The target is an excisionase family DNA-binding protein from Mycobacteriaceae.

Target sequence: MAKKPRTVQPGTYLSIPEVALLIGVTEFSVREMIKDGRLKAYCLGPRIVRLKRDEVESAWQPYGVAR

Starting antibody Fv, with heavy (HC) and light (LC) variable domains each numbered sequentially: VH: QVQLQESGPGLVKPSETLSLTCTVSGGSVSGKFSQWGWIRQPPGKGLEWIGSIVGFRNTRYNPSLKSRVTISVDTSKNQFSLKMNSMTAADTAVYYCARIRLYPEDEESGHHGLYFDYWGQGTLVTVSS VL: QSALTQPPSVSGAPGQRVAISCTGSSANIGAGGAVHWYQQLPRTAPKLLIYGNSNRPSGVPDRFSGSQSGTSASLVITGLQPEDEADYFCQSYDRGGDTIVFGTGTKVTVL

In silico complex, binder last:
């Protein structure tokens, strides 16, 4: 099967389930992060909520920060 | 390129704690979206996911094991580890460490998930009864 | 913990086609959980064979193919070779339980 005729860039926008899998939290936690502003979400249509991968990455604190 | 190797004891007494370490080479354990997991396989049986860790702190555990499992990362040694308390004969298995990748949803399929693209060789852990 | 259901065994002669089913539920495959497949040769670690329902990693021959429909998936081996004798496991993500789930495993025998 040939690839799709358009450029597809999987992972540029992520669904709430995908963000949960990417950062290792529950979907509930992702929704709470959206509500309190820790993550920014975009409504790309009716019931279509997506997050930009680069913005999720920028919001994430890397390992090695002193705790 | 990435290679994983389990290390730890092959024999554990009942009620004791299993401690296994996975050494990662050809890559870094501490990448932002790096995910690492532990899977086990009792002799002659199927595969069971134990748990996973993303980056330095976010963990998921199999609910049937969650009360006795801890997974952690040691960035200075480029390793991640499994600790499992209260071992019994039913925990006798080959234990694998593995790297986890995200399969992101594309616009057309709506499918997503996690998969294991590199596995360690496995180490047999026997719990004497 | 729930597992994806696979037939315990399938067999075929060299050169023939075999198919392995992987049956899940509305909580995993039916909820958008992609299906991945692993080959486990005797006394070795599993090796990724198919990911994302139908994608082959580099080095996997095109005689291996995967598909998904509804709550089920299938792995097909055409041109069966003696070295394909192994255990095969499907795997998905169960969104209902927030868990990684494996299939029950299928032994492929080459006659």

All structures and binding outcomes here are computed, and none has been tested by experiment.

The first mutant swaps two CDR3 residues, HC Pro104Val and HC Glu108Phe. The proline touches target Gly11, while the glutamate has no steady partner. Predicted binding is stronger, making this the running best. The valine meets target Leu14 and Glu18, and the phenylalanine rests on Leu44, its backbone hydrogen-bonding to Arg50. Added nonpolar contact plausibly helps, though neither swap is tested alone.

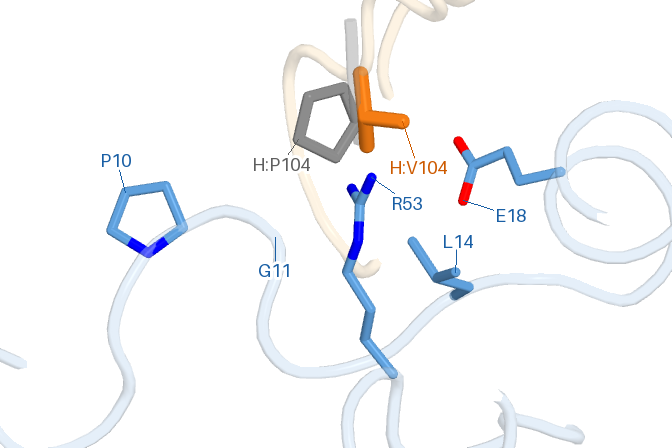
HC Pro104Val near target Gly11, Leu14 and Glu18, with the old side chain gray, the new orange and the target blue. Dashes in these pictures mark polar contacts in a single prediction; the discussion ignores those that don't recur across predictions.

Next come HC Leu102Arg and HC Glu107Thr. The leucine lies against target Leu21 and Leu22; the glutamate touches Tyr13 and bonds through its backbone to Arg50. This mutant scores far below the running best, and no reliable complex emerges. A charge pressed against two leucines is a likely problem.

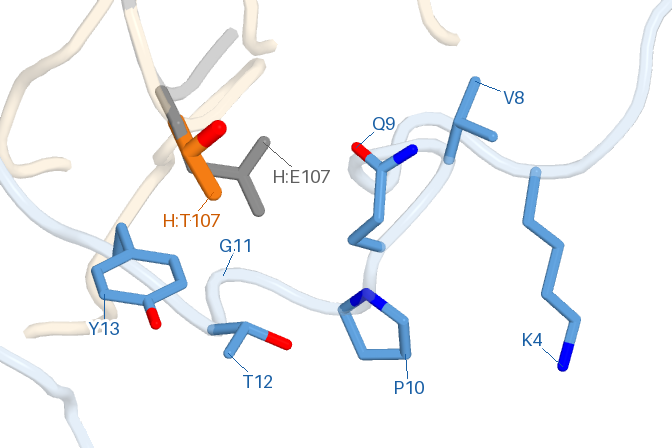
HC Glu107Thr near target Gly11, Thr12 and Tyr13.

HC Glu107Trp replaces that same glutamate, alongside HC Leu114Tyr, where the leucine touches target Leu21. The pair is predicted to bind more weakly. The tyrosine keeps Leu21 and hydrogen-bonds to its backbone, but the tryptophan trades Tyr13 and Arg50 for Lys4 and Pro5, perhaps a poor exchange.

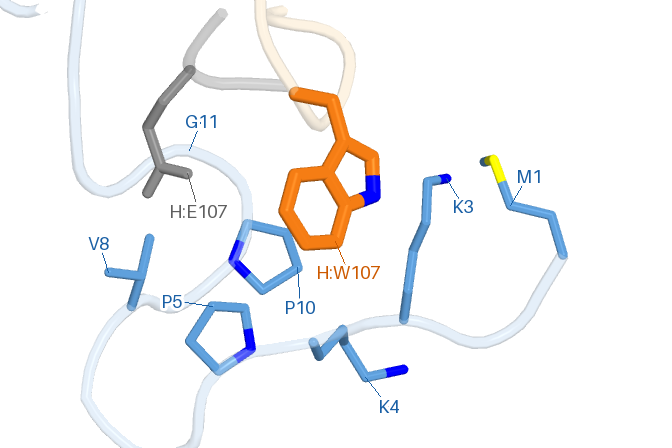
HC Glu107Trp near target Lys4 and Pro5.

Now take HC Gly55Ala, Phe56Ile, Asp106Asn and Phe108Tyr together. Only the phenylalanines have steady contacts, HC Phe56 with target Val65 and HC Phe108 with Leu44 and Arg50. Predicted binding is about the same, and the running best stays. Both positions lose those contacts, while the alanine and asparagine merely graze the target. The contacts don't explain why this costs so little.

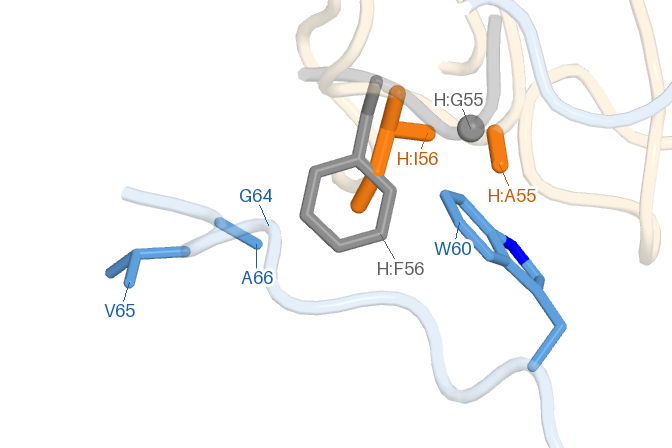
HC Phe56Ile and Gly55Ala near target Trp60 and Val65.

In CDR2, HC Val54Leu and HC Phe56Tyr change a valine touching target Ile23 and Gly24 and the phenylalanine beside Val65. We expect a weaker binder. The tyrosine adds Pro62, but the leucine loses Gly24, suggesting that the shorter valine fits better.

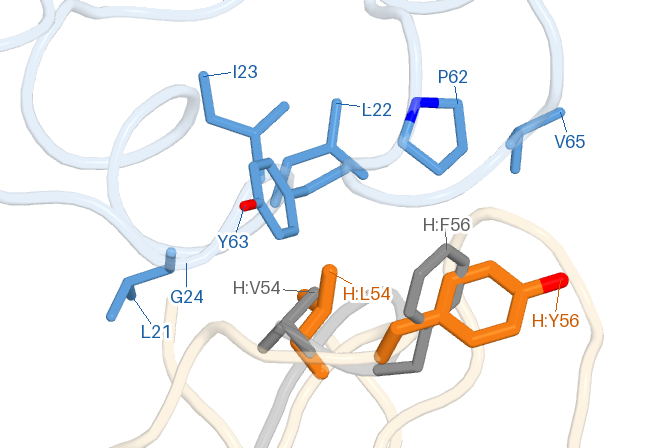
HC Phe56Tyr and Val54Leu near target Ile23, Gly24, Pro62 and Val65.

HC Leu114Phe and LC Tyr93Phe alter two CDR3 residues that both touch target Leu21. Predicted binding is much weaker, with no dependable pose. The fit around Leu21 may be too exact for a bulkier ring or a missing hydroxyl.

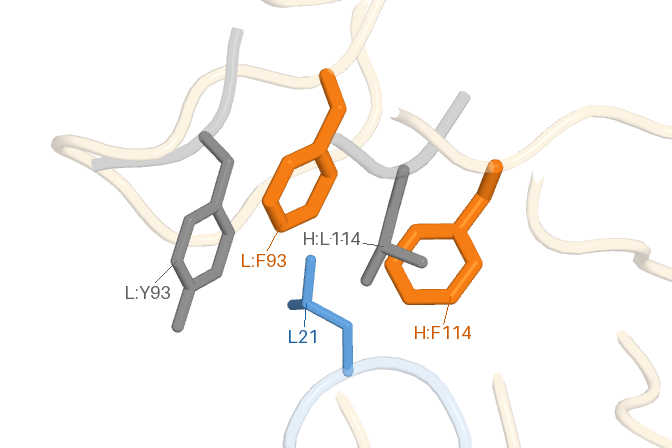
HC Leu114Phe and LC Tyr93Phe around target Leu21.

HC Val54Trp and HC Phe108Asp replace the valine on target Ile23 and Gly24 and the ring on Leu44. The result scores far below the running best, and the model finds no convincing placement. Tryptophan may crowd its site, and aspartate is a poor partner for leucine.

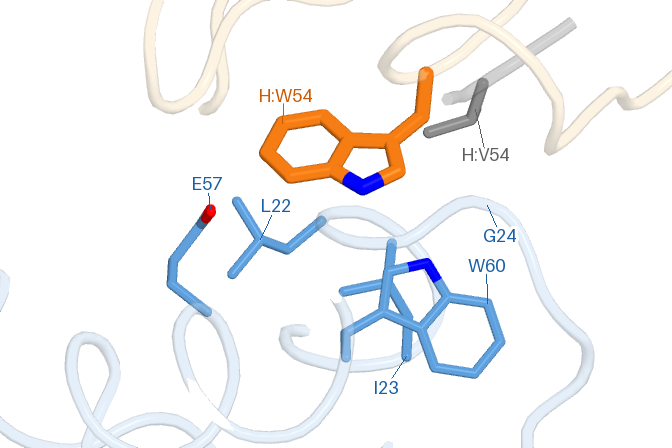
HC Val54Trp near target Ile23, Gly24 and Trp60.

Consider HC Phe56Arg with HC Asn58Tyr. The phenylalanine touches target Val65; the asparagine hydrogen-bonds to the Ile23 backbone and touches Gly24 and Trp60. Predicted binding weakens. The arginine bonds to target Tyr63 and the new tyrosine adds Val25, but the Ile23 bond disappears, which may outweigh both gains.

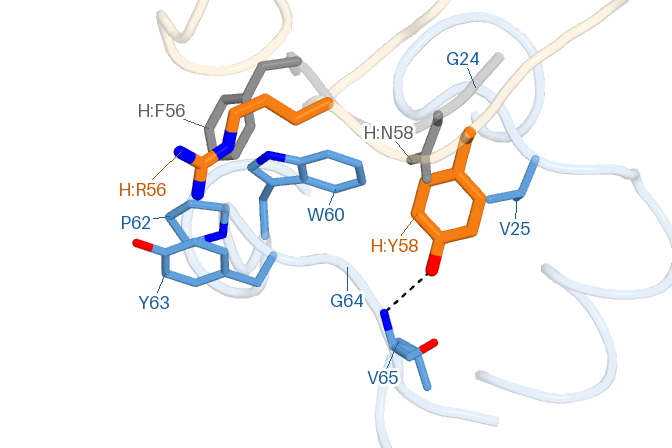
HC Asn58Tyr and Phe56Arg near target Gly24, Val25, Trp60 and Tyr63.

HC Leu102Met and HC Ser109Asn change the leucine on target Leu21 and Leu22 and a serine that brushes Arg50. This mutant scores level with the running best and is not kept. The pose shifts, yet methionine holds both leucines and adds Glu18, while asparagine still only brushes Arg50. A flexible nonpolar substitute seems acceptable at HC 102.

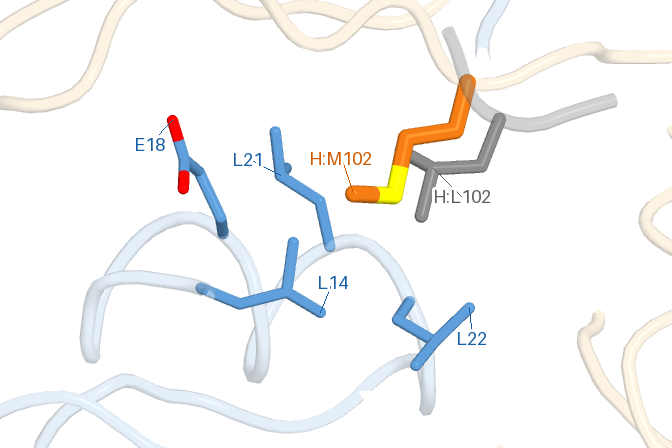
HC Leu102Met near target Glu18, Leu21 and Leu22.

HC Asp106Glu lengthens a residue without steady contacts, and HC Glu107Leu replaces the partner of target Tyr13 and Arg50. Predicted binding is essentially unchanged, so neither is kept. The new glutamate stays free, and the leucine keeps Tyr13 but loses the Arg50 bond, which appears dispensable.

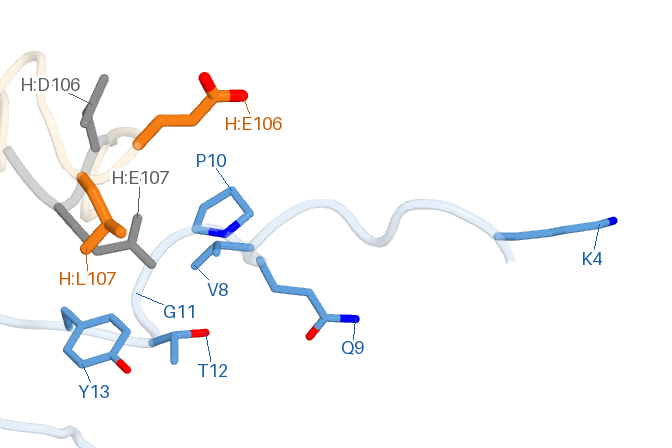
HC Glu107Leu and Asp106Glu near target Gly11, Thr12 and Tyr13.

HC Arg57Phe, at a residue that just reaches target Gly64, is paired with HC Asn58Tyr, at the asparagine bonded to Ile23. They are predicted to bind far more weakly, with no trustworthy pose. Both mutants carrying this tyrosine fall behind, which suggests, without proving, that the asparagine matters.

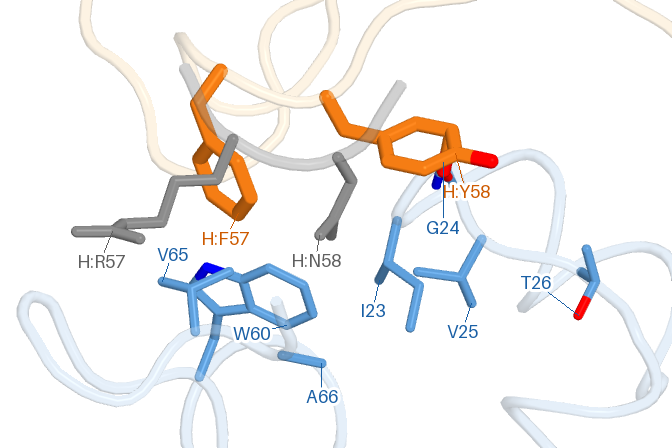
HC Asn58Tyr and Arg57Phe near target Ile23, Gly24 and Trp60.

HC Leu102Asn and LC Tyr93Trp change two contacts to target Leu21, the leucine also touching Leu22. A much weaker binder is expected. Both new residues still reach Leu21, but the pose moves, the asparagine misses Leu22, and HC His112 loses its hold on target Glu18. Polarity at one site or bulk at the other could be responsible.

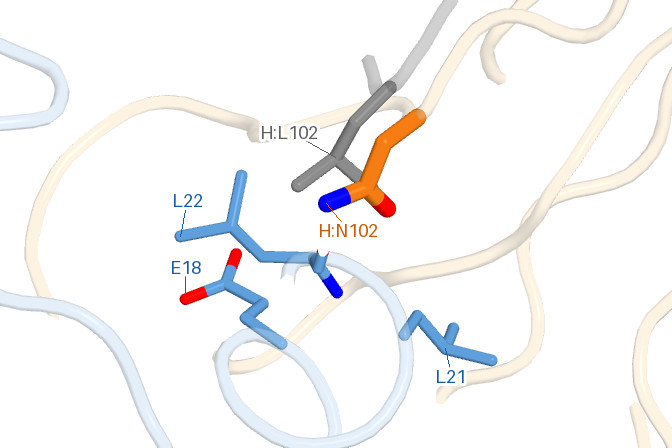
HC Leu102Asn near target Glu18, Leu21 and Leu22.

Then we have HC Arg57Ile and HC His112Tyr. The arginine grazes target Gly64; the histidine touches and hydrogen-bonds to Glu18. This mutant is predicted to bind more tightly and becomes the running best. The isoleucine meets target Pro62, and the tyrosine gives up the hydrogen bond to spread across helical Pro17, Glu18 and Leu21. Broader packing probably helps, though the two swaps can't be separated.

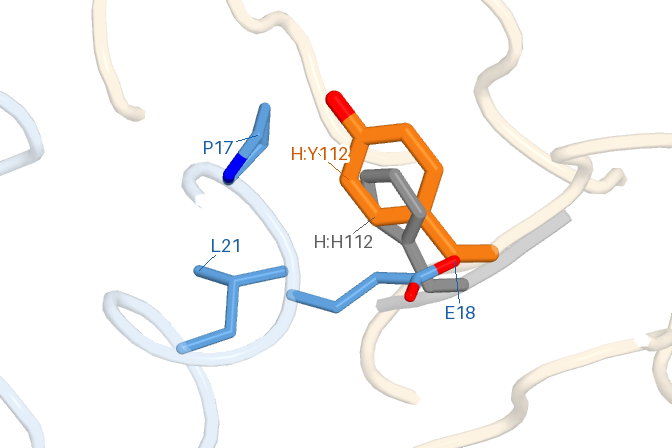
HC His112Tyr near target Pro17, Glu18 and Leu21.

HC Tyr112Arg replaces that ring, together with HC Glu107Leu, where the glutamate now also bonds to the backbone of target Thr12 and Tyr13. Predicted binding is weaker. The leucine keeps only its packing against Tyr13. The arginine forms a salt bridge with Glu18 but leaves Pro17 and Leu21, so covering this helix may matter more than pairing its charge.

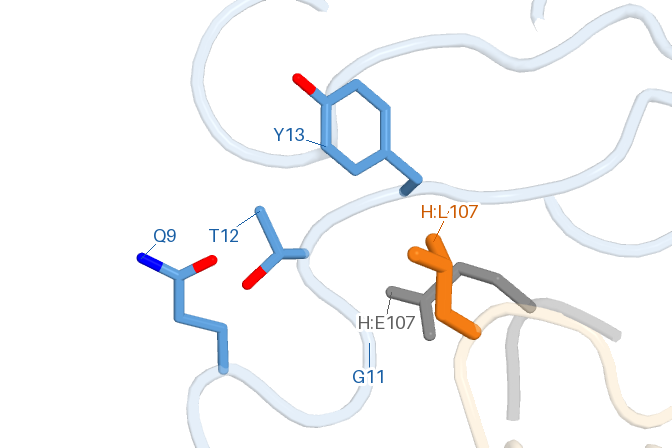
HC Glu107Leu near target Thr12 and Tyr13.

HC Gly110Asp changes a residue with no steady partner, and HC Leu114Arg changes the leucine on target Leu21. The mutant scores far below the running best. The aspartate finds no partner, and the arginine still lies against Leu21, where burying its charge is probably costly.

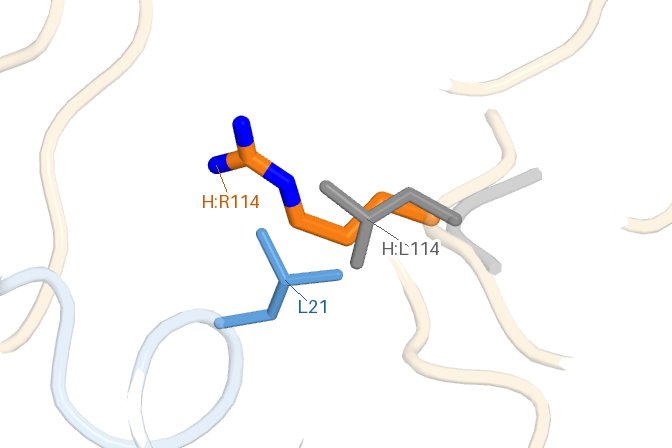
HC Leu114Arg beside target Leu21.

Another mutant combines HC Phe56Gly, HC Ser109Asp, LC Asp98Glu and LC Thr99Ser. Only the phenylalanine has a steady contact, now target Pro62. We expect a stronger binder, and all four are carried forward. The new aspartate forms a salt bridge with target Arg50. The glutamate reaches Thr26 and bonds to the Glu27 backbone, despite their like charges. The glycine and serine make no steady contact, HC Lys32 takes over Pro62, and HC Glu107 releases Tyr13 and Arg50. The new polar links plausibly outweigh those losses.

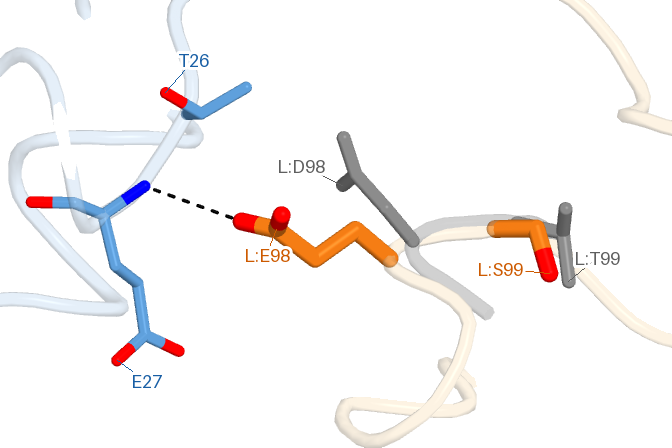
LC Asp98Glu and Thr99Ser near target Thr26 and Glu27.

HC Phe33Tyr alters a CDR1 ring nestled among target Leu22, Ile23, Glu57 and Trp60, while LC Tyr93Lys alters the tyrosine on Leu21. Predicted binding is far weaker, and no credible pose is found. Either swap could introduce unwelcome polarity into largely nonpolar surroundings.

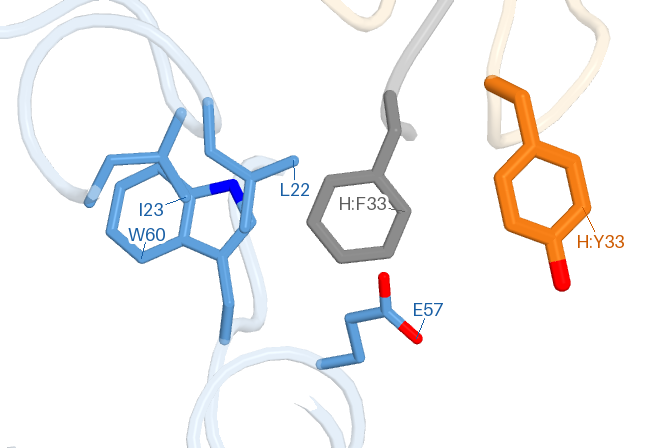
HC Phe33Tyr, laid onto the earlier design's pose, near target Leu22, Ile23, Glu57 and Trp60.

HC Phe33Leu changes that same ring, joined by HC Phe108Gly, HC Tyr112Phe and LC Arg95Asp. HC Phe108 now touches target Pro5, Leu44, Ile48 and Arg50, and HC Tyr112 covers Pro17, Glu18 and Leu21. The LC arginine touches Pro17 and forms a salt bridge with Glu27. This combination is predicted to bind more weakly. The new leucine and phenylalanine keep their partners, but the glycine makes only backbone bonds, and the aspartate puts a like charge beside Glu27. Lost packing and charge repulsion are the likelier causes.

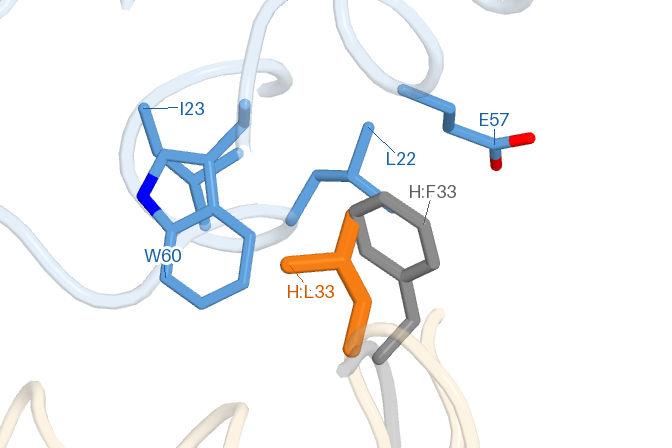
HC Phe33Leu near target Leu22, Ile23, Glu57 and Trp60.

The overall best carries HC Phe56Gly, Arg57Ile, Pro104Val, Glu108Phe, Ser109Asp and His112Tyr, plus LC Asp98Glu and Thr99Ser. It is predicted to bind far more tightly than the start, with a confidently modelled interface.

Final sequence: VH: QVQLQESGPGLVKPSETLSLTCTVSGGSVSGKFSQWGWIRQPPGKGLEWIGSIVGGINTRYNPSLKSRVTISVDTSKNQFSLKMNSMTAADTAVYYCARIRLYVEDEFDGHYGLYFDYWGQGTLVTVSS VL: QSALTQPPSVSGAPGQRVAISCTGSSANIGAGGAVHWYQQLPRTAPKLLIYGNSNRPSGVPDRFSGSQSGTSASLVITGLQPEDEADYFCQSYDRGGESIVFGTGTKVTVL

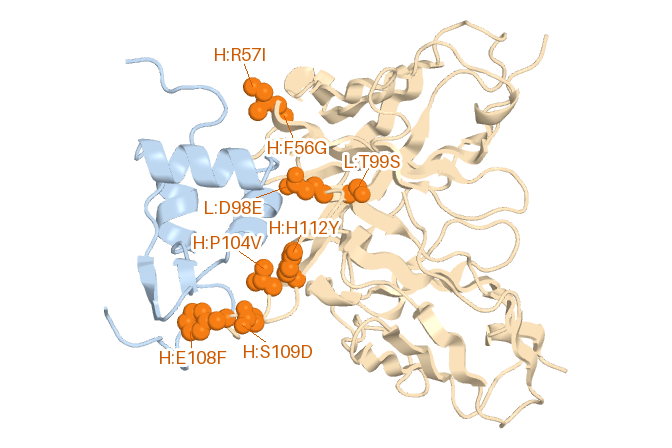
The final complex, with the target pale blue, the binder pale orange and side chains that differ from the start as orange spheres.

So what does this target want? Since the swaps came in groups, lessons about single positions remain inferences. Above all, the predictions favor close nonpolar packing on the helix bearing target Leu21, Leu22 and Ile23. That means leucine or methionine at HC 102, leucine at HC 114, tyrosine at LC 93, phenylalanine at HC 33, a compact valine at HC 54 and an aromatic ring at HC 112.

Around that core, they favor nonpolar side chains at HC 57, 104 and 108, the last reaching target Leu44 and Ile48 on the strands. Polar groups belong where they have partners: HC Lys32, Gln35, Asn58 and Arg60 and LC Glu98 on the target backbone, HC Asp109 on target Arg50, and LC Arg95 on target Glu27. HC 56 appears to need no side chain.

The predictions argue against charge or extra bulk around target Leu21, larger residues at HC 54 or 58, and an acid in place of LC Arg95.